# Shaping a nanobody against a diguanylate cyclase

The surface covered by this nanobody consisted of helices and neighbouring loops on a diguanylate cyclase from Pseudomonadota. It mixed hydrophobic side chains with polar and charged groups.

Target sequence: MPEAIKQKRMLRLVKSTNAIKSEQKPMIDSEDYYKQVERYAEQIRNTSNADEIIGILDIVLSETRGLRFSDEVFAAQEQVKRAEQKIESLKSELEQLRGLVQTDQMTGAFNRRGLEDIFKREAARADRNAQSLGVILVDLDNFKQINDNFGHQYGDSVLINLVTVAKETLRPSDIVARFGGEEFVILLPDVEMQDALTIIQRIQNNLTKSFSIQSDSKTLPITFSAGVALRSFGEHQNSVLSRADKALYQAKRTGKNRAIPALI

Starting nanobody: QVQLVESGGGLVQAGGSLRLSCGASGTISIFIWMGWYRQASGKQRELVASIIKGGVALYADSVKGRFTISRDNAKNTVYLQMNSLKPEDTAVYYCKALRNLLGIVFDYWGQGTQVTVSS

This is the structural model for those sequences.
């Protein structure tokens, strides 16, 4: 017999005996129960009335059933609590493993694998809702020069700052992924081209305003170039990224430190 | 649970100095990155200084030469020395830190401390 069915039957029985009178009392521990039984035994010994004795016995039976049922419910509740704790522990462990698979260890951005999964989901959502999905391909300007002149720890600092600034500028629904060493992809659900250009320009301004390299008398501004594409209905990831890449290439050739919208 | 607590904010006259501190509790791990953000009334939060574990610091142009970020890895604490303060430096200043835990990067924020620079 499943434990749930047995428990339902016990709960129904307790409710029936409550109509008789005893159920509204607090739970009695085993020592209090034995003391109460001794008191009932004295009452029985001091009466010759059969109806009174039967009434006392009915009370004893009701309290005994309440005690047993309450112990079974308590044990079941403890098992549920332990199972819930185990489930929460396993969920936490699963989330940690998922993070290792889908995120970049240096910056905390999604990695290329994580981007593929998220793109599939966001593209399907965009098609269902007849919405655009903004796709921005970002590449740091002069990143080799930064590393060569100031060292790899400096380049690492720039990569971390780019992701940090981007995340603080973007909405929670927006996605930042590291696509290569100095290349990033930003996904913007439900935006038009002008919105995407405005958002990426704000990231650029925040990055440039926030960071320049100064050593001795040298200053090297930290900028990026971007290609911005709006994904069309049913457009595959490779197609929209290719359009963004062509726009990015043009941004690099026409002076860097700019975002170029991609042609349809 | 990792918690960041800022201190050292307050009211100061233009040209004055303040030193902000941000201490971490709930972990002995050294943060891979620490930074100070500020948010002026009606404006978006902006990063003004950052420092990585190896000591490399980056500064916003608006504070370069006036602000100095430093960190004490043994105390897991980051400092922002603010000199030659201007009224436009008035903002709530927030500490942020990044922790690499088993290959996953987690971010933590302080609650903020008010800095007010009177003209």
């Amino acid at each position: 017999m499943p434990e749930a069915i047995k428990q339902k039957r016990m709960l129904r029985l307790v409710k029936s005996t409550n109509a008789i009178k005893s159920e509204q009392k607090p739970m009695i521990d085993s020592e209090d129960y034995y003391k109460q039984v001794e008191r009932y035994a004295e009452q029985i010994r001091n009466t010759s009335n059969a109806d009174e004795i039967i009434g006392i016995l009915d009370i004893v039976l009701s309290e005994t059933r309440g005690l047993r049922f309450s112990d079974e419910v308590f044990a079941a509740q403890e098992q549920v609590k332990r199972a819930e704790q185990k489930i929460e522990s396993l969920k936490s462990e699963l989330e940690q493993l998922r993070g290792l698979v889908q995120t970049d260890q240096m910056t905390g951005a999604f990695n290329r694998r994580g981007l593929e999964d998220i793109f599939k989901r966001e593209a399907a959502r965009a098609d269902r809702n007849a919405q655009s999905l903004g796709v921005i391909l970002v590449d740091l300007d002069n990143f080799k020069q930064i590393n060569d002149n100031f060292g790899h720890q400096y380049g690492d600092s720039v990569l971390i700052n780019l992701v940090t600034v981007a995340k603080e500028t973007l909405r929670p629904s927006d996605i930042v992924a590291r696509f290569g060493g100095e290349e990033f992809v930003i996904l913007l659900p439900d935006v038009e081209m002008q919105d995407a250009l405005t958002i990426i320009q704000r990231i650029q301004n925040n990055l440039t305003k926030s960071f320049s390299i100064q050593s001795d008398s040298k200053t090297l501004p930290i900028t990026f170039s971007a290609g911005v594409a709006l994904r069309s209905f049913g457009e595959h990831q490779n197609s929209v990224l290719s359009r963004a890449d062509k726009a990015l290439y043009q941004a690099k050739r026409t002076g860097k430190n700019r975002a170029i919208p991609a042609l349809i | 649970q990792v918690q960041l607590v800022e201190s050292g904010g307050g009211l100061v006259q233009a040209g004055g100095s303040l030193r902000l501190s941000c201490g971490a509790s709930g972990t002995i791990s050294i943060f891979i990155w620490m930074g100070w953000y500020r948010q002026a009334s009606g404006k978006q939060r902006e990063l003004v200084a950052s420092i990585i574990k190896g000591g490399v610091a980056l500064y916003a142009d608006s504070v370069k030469g006036r602000f100095t970020i430093s960190r004490d890895n043994a105390k897991n604490t980051v400092y922002l020395q603010m000199n030659s303060l201007k009224p436009e430096d008035t903002a709530v200043y927030y500490c942020k830190a990044l922790r690499n835990l088993l290959g996953i990067v987690f971010d933590y924020w302080g609650q903020g401390t008010q800095v007010t620079v009177s003209s």

Numbering ran sequentially along each chain, without an antibody scheme. A script chose the swaps, and each candidate was made from the best design so far, called the parent. All structures and binding effects were computed, and would need experiments to confirm them.

## The CDR loops and the central helix

The first candidate carried G54N+N100L, and its engagement with the target likely faded. In CDR2, N54 gained a hydrogen bond to target Q153. In CDR3, however, N100 had bonded to the backbone of target Q105, and leucine could only rest against that residue. The lost bond may have outweighed the new one, although contacts also shifted elsewhere. The starting design remained the parent.

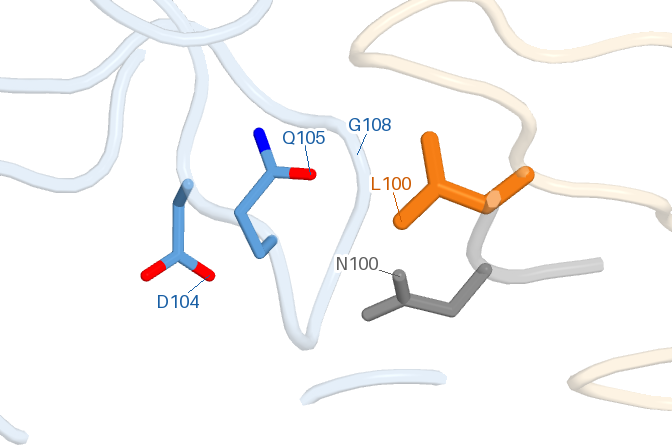
N100L beside target D104, Q105 and G108, with the old side chain gray, the new one orange and target residues blue. The close-ups each come from a single predicted structure, whose polar contacts are dashed; the text goes by what most predictions agree on, which may be fewer bonds.

Modelled with the target, S50G+L102R seemed a far weaker binder. Binder S50 had hydrogen-bonded to target N161, on the helix central to the site, and glycine removed its hydroxyl. Arginine added charge where binder L102 had grazed target Q96 and L100. No reliable complex emerged, so either swap could have been responsible.

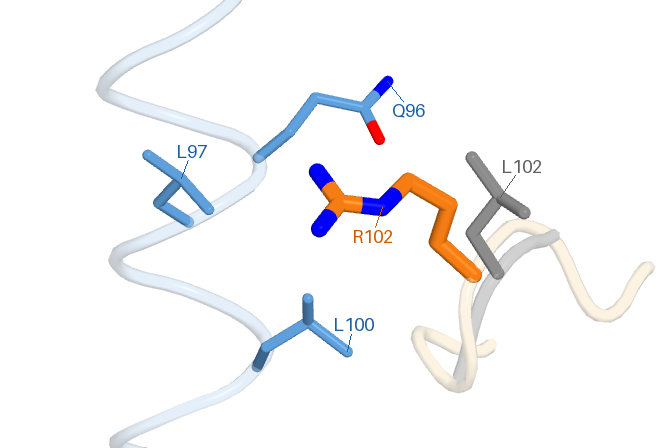
L102R laid onto the parent's pose, near target Q96, L97 and L100.

Swapping in S50L+K96S was predicted to weaken binding greatly. Leucine could not reproduce the serine's bond to target N161, while S96 lacked the reach and charge for the lysine's salt bridge to target E168. Losing these polar anchors plausibly explained why the nanobody could not be placed with confidence.

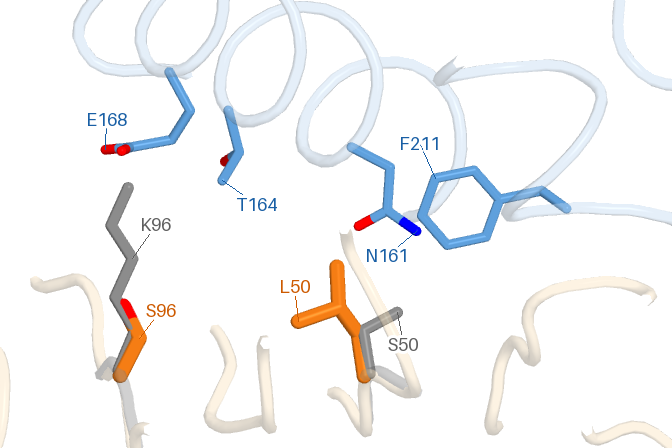
S50L+K96S overlaid on the parent's pose, with target N161, T164, E168 and F211.

With G103D+F106D, predicted engagement fell sharply. Binder G103 had lain lightly against target L100 and Q105, and binder F106 had no persistent partner. The binding geometry became uncertain, and such sparse contacts explained little. The added negative charges may have disturbed the shape of CDR3.

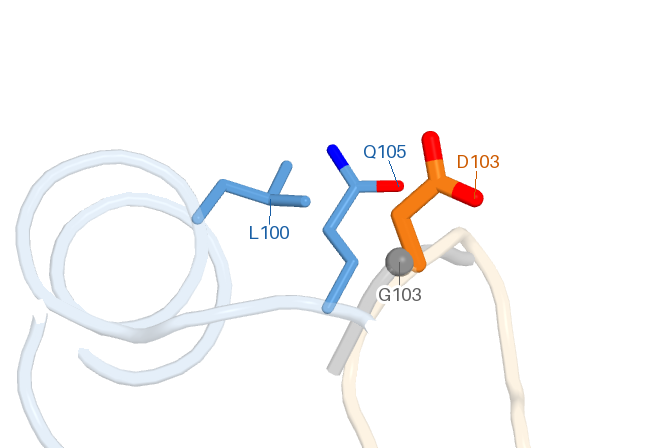
G103D superimposed on the parent's pose, beside target L100 and Q105.

The I52R+L98V candidate appeared a much weaker binder when modelled, with no dependable orientation. Binder I52 had nestled against target Q153 and S157, where a long, charged arginine may have fitted poorly. Valine also shortened binder L98, which had only just reached target I160 and T164.

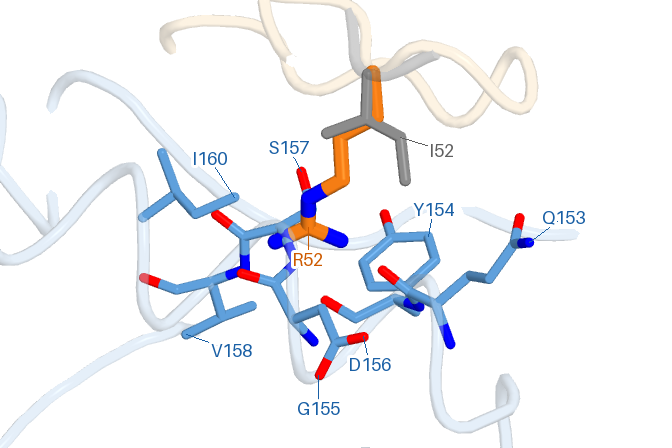
I52R laid onto the parent's pose, with target Q153 through V158 and I160.

Introducing L58V+G103Y left a far weaker predicted binder, whose placement was unresolved. Binder L58 had lain among target Y154, S157, V158 and F211, a largely hydrophobic patch that the shorter valine might not reach. Tyrosine, meanwhile, put a bulky ring at a flexible CDR3 position near target L100 and Q105.

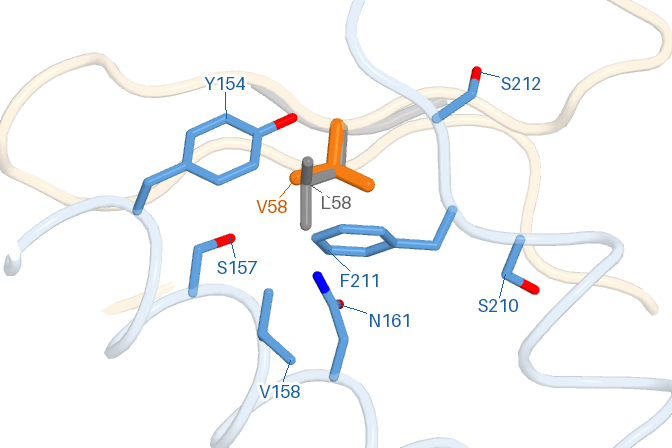
L58V among target residues including Y154, S157, V158 and F211.

Engagement likely dropped steeply with W33Y+I52Y, for which no trustworthy complex was obtained. Binder W33 had covered target I160 and T164 while hydrogen-bonding to N161. Tyrosine, though also aromatic, offered a smaller ring and a differently placed donor. At binder position 52, it may have crowded target Q153 and S157. None of the swaps so far was kept.

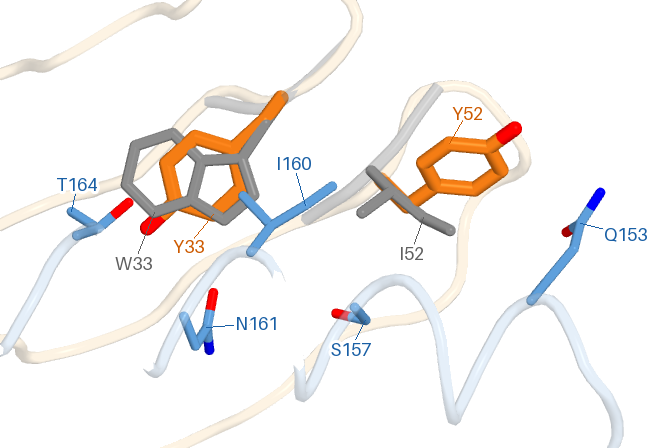
W33Y+I52Y overlaid on the parent's pose, with target Q153, S157, I160, N161 and T164.

## Around target S157 and T164

In its modelled complex, I30S+V56G seemed a stronger binder. Binder V56 had leaned on target Q153 and Y154, whereas G56 used its backbone to hydrogen-bond to target S157. Removing the side chain probably let the main chain approach the helix. Framework Y37 also gained a bond to target E168, although some packing was lost elsewhere. Binder position 30 made no lasting contact in either form, so its contribution was unclear. Both swaps passed into the new parent.

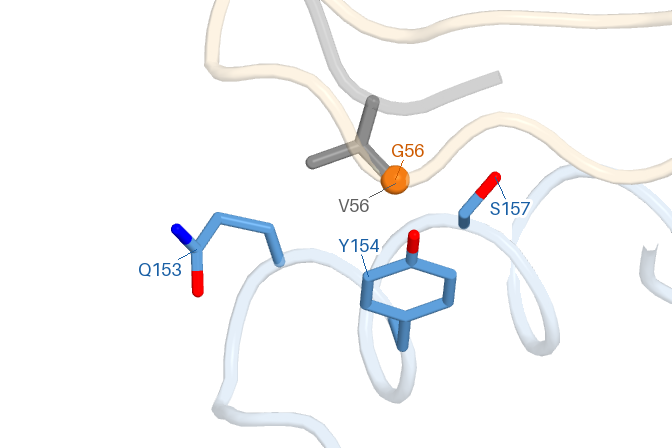
V56G beside target Q153, Y154 and S157.

Adding K53R+L98K strengthened predicted binding further. Where binder L98 had only skimmed target I160 and T164, lysine lay against both and hydrogen-bonded to T164. Its long hydrocarbon stem and polar tip apparently suited this mixed surface, even as binder L58 lost contact with target Y154. Neither residue at binder position 53 engaged the target steadily, but an indirect effect remained possible. This candidate became the parent.

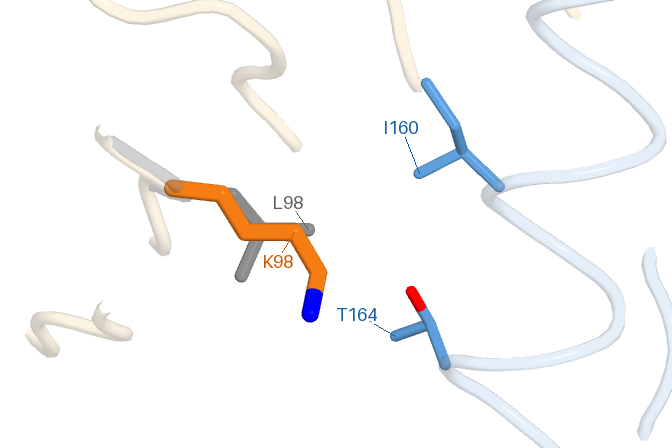
L98K beside target I160 and T164.

The L58F+Y59K candidate's hold on the target likely weakened greatly, and it was discarded. Binder L58 had fitted among target S157, V158, F211 and I222, while binder Y59 had brushed target T208 through S212. A rigid phenyl ring may have overfilled the leucine's space, or the new lysine may have been repelled by target K209. Without a reliable structure, both ideas remained conjecture.

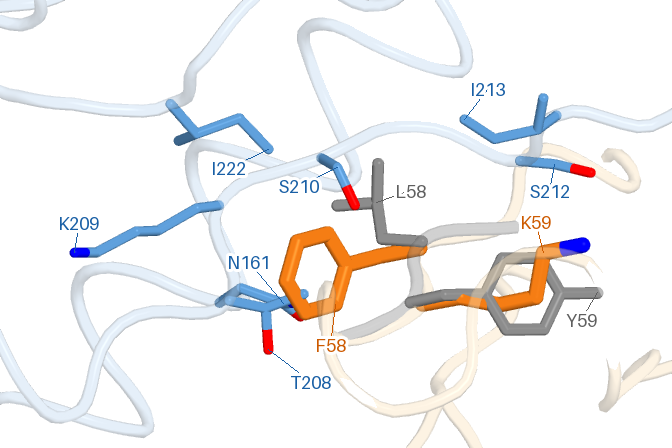
L58F+Y59K laid onto the parent's pose, near target residues including N161, K209, S212 and I222.

Modelling made G56V+F106Y look weaker than the parent, which was retained. Restoring valine recovered contact with target Q153 and Y154 but cost the backbone bond to S157. Binder Y106 merely grazed target Q96. The result supported a preference for glycine at position 56, although neither comparison changed that position alone.

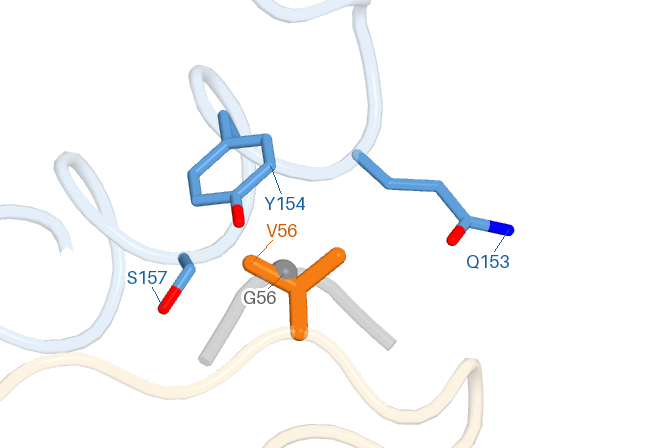
G56V with target Q153, Y154 and S157.

## CDR3 and its neighbouring contacts

Swapping in I52F+I104G lowered predicted binding, so the parent stayed. Binder F52 kept the contacts with target Q153 and S157 and extended to D156 and I160. Binder G104 gave up the isoleucine's packing against target Q96 and G99, passing lightly by T103 and Q105 instead. A broader footprint in CDR2, even with a new backbone bond from binder G55 to target S157, did not ensure a better design.

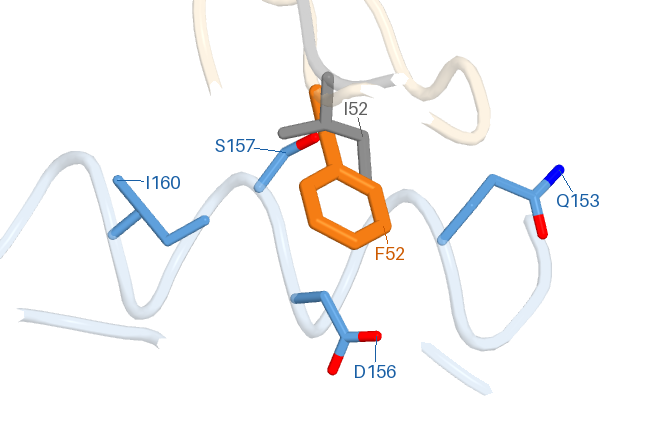
I52F beside target Q153, D156, S157 and I160.

With I32V+G103I, engagement likely fell a long way, and neither swap was kept. Binder I103 gained a backbone hydrogen bond to target T103, as did binder L102 to target Q105. However, V32 lost the isoleucine's faint contact with target Q105 and M106, and binder K98 no longer rested on target I160. These modest losses did not explain so large a drop. Replacing glycine with a branched residue may have strained CDR3.

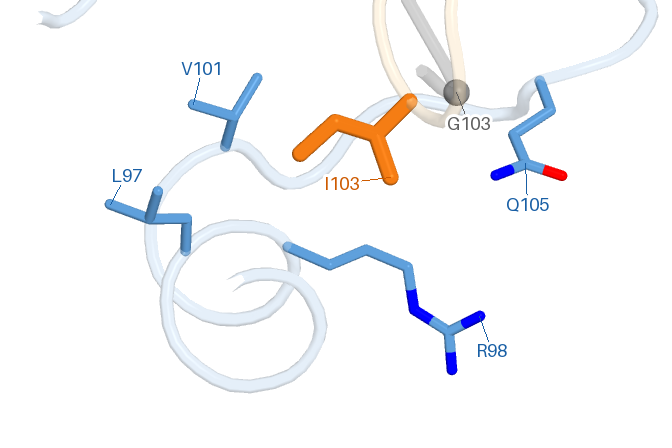
G103I with the parent laid onto the new pose, near target L97, R98, V101 and Q105.

The modelled K96G+N100H candidate seemed a far weaker binder and was set aside. Glycine removed the charge that had paired with target E168, and histidine may not have matched the asparagine's bond to the backbone of target Q105. No convincing arrangement was found, echoing the earlier candidate that lacked K96.

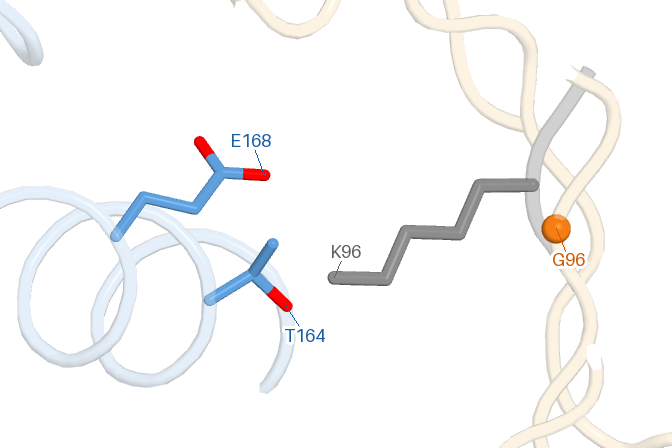
K96G beside target T164 and E168.

Introducing G54S+I104G gave a stronger predicted binder, and both swaps were kept. Binder S54, like the glycine before it, only brushed target Q153, while G104 again gave up target Q96 and G99. Elsewhere, binder L102 settled against target L100 and binder Y59 against target Q214, as binder L58 left target F211. The gain may therefore have come from a small repositioning. Because I104G had fared worse alongside I52F in the same parent, its partner mattered: F52 may have hurt, S54 may have helped, or both.

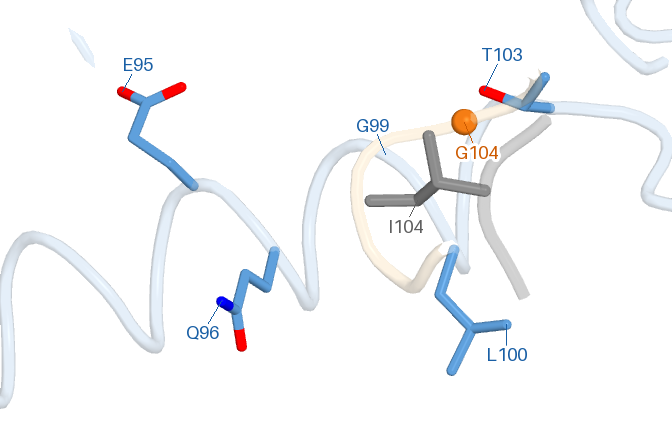
I104G beside target E95, Q96, G99, L100 and T103.

## The whole interface

The best design combined I30S+K53R+G54S+V56G+L98K+I104G. It was predicted to bind far better than the starting nanobody, with a confidently modelled interface.

Final nanobody: QVQLVESGGGLVQAGGSLRLSCGASGTISSFIWMGWYRQASGKQRELVASIIRSGGALYADSVKGRFTISRDNAKNTVYLQMNSLKPEDTAVYYCKAKRNLLGGVFDYWGQGTQVTVSS

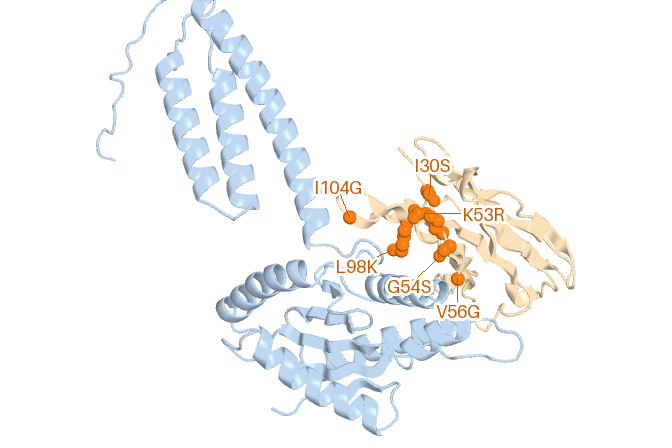
The final complex, with the target pale blue, the binder pale orange and side chains that differ from the start as orange spheres.

The predictions favored a binder that combined packing with well-placed polar groups along the central helix. Binder W33 and S50 bonded to target N161, Y37 and the positive K96 met target E168, and the long K98 reached target T164. Medium-sized aliphatic residues suited binder positions 52 and 58, while glycine at 56 allowed a backbone bond to target S157. On the flanks, binder N100 bonded to the backbone of target Q105, binder L102 lay against target Q96 and L100, and the main chain of binder Y59 and A60 paired with target S212 and S210.

Since the swaps came in pairs, each individual preference remained an inference. On balance, the predictions argued against removing the polar groups at binder positions 50, 96 and 100, replacing W33, enlarging I52, resizing L58, or adding a side chain at G56 or G103.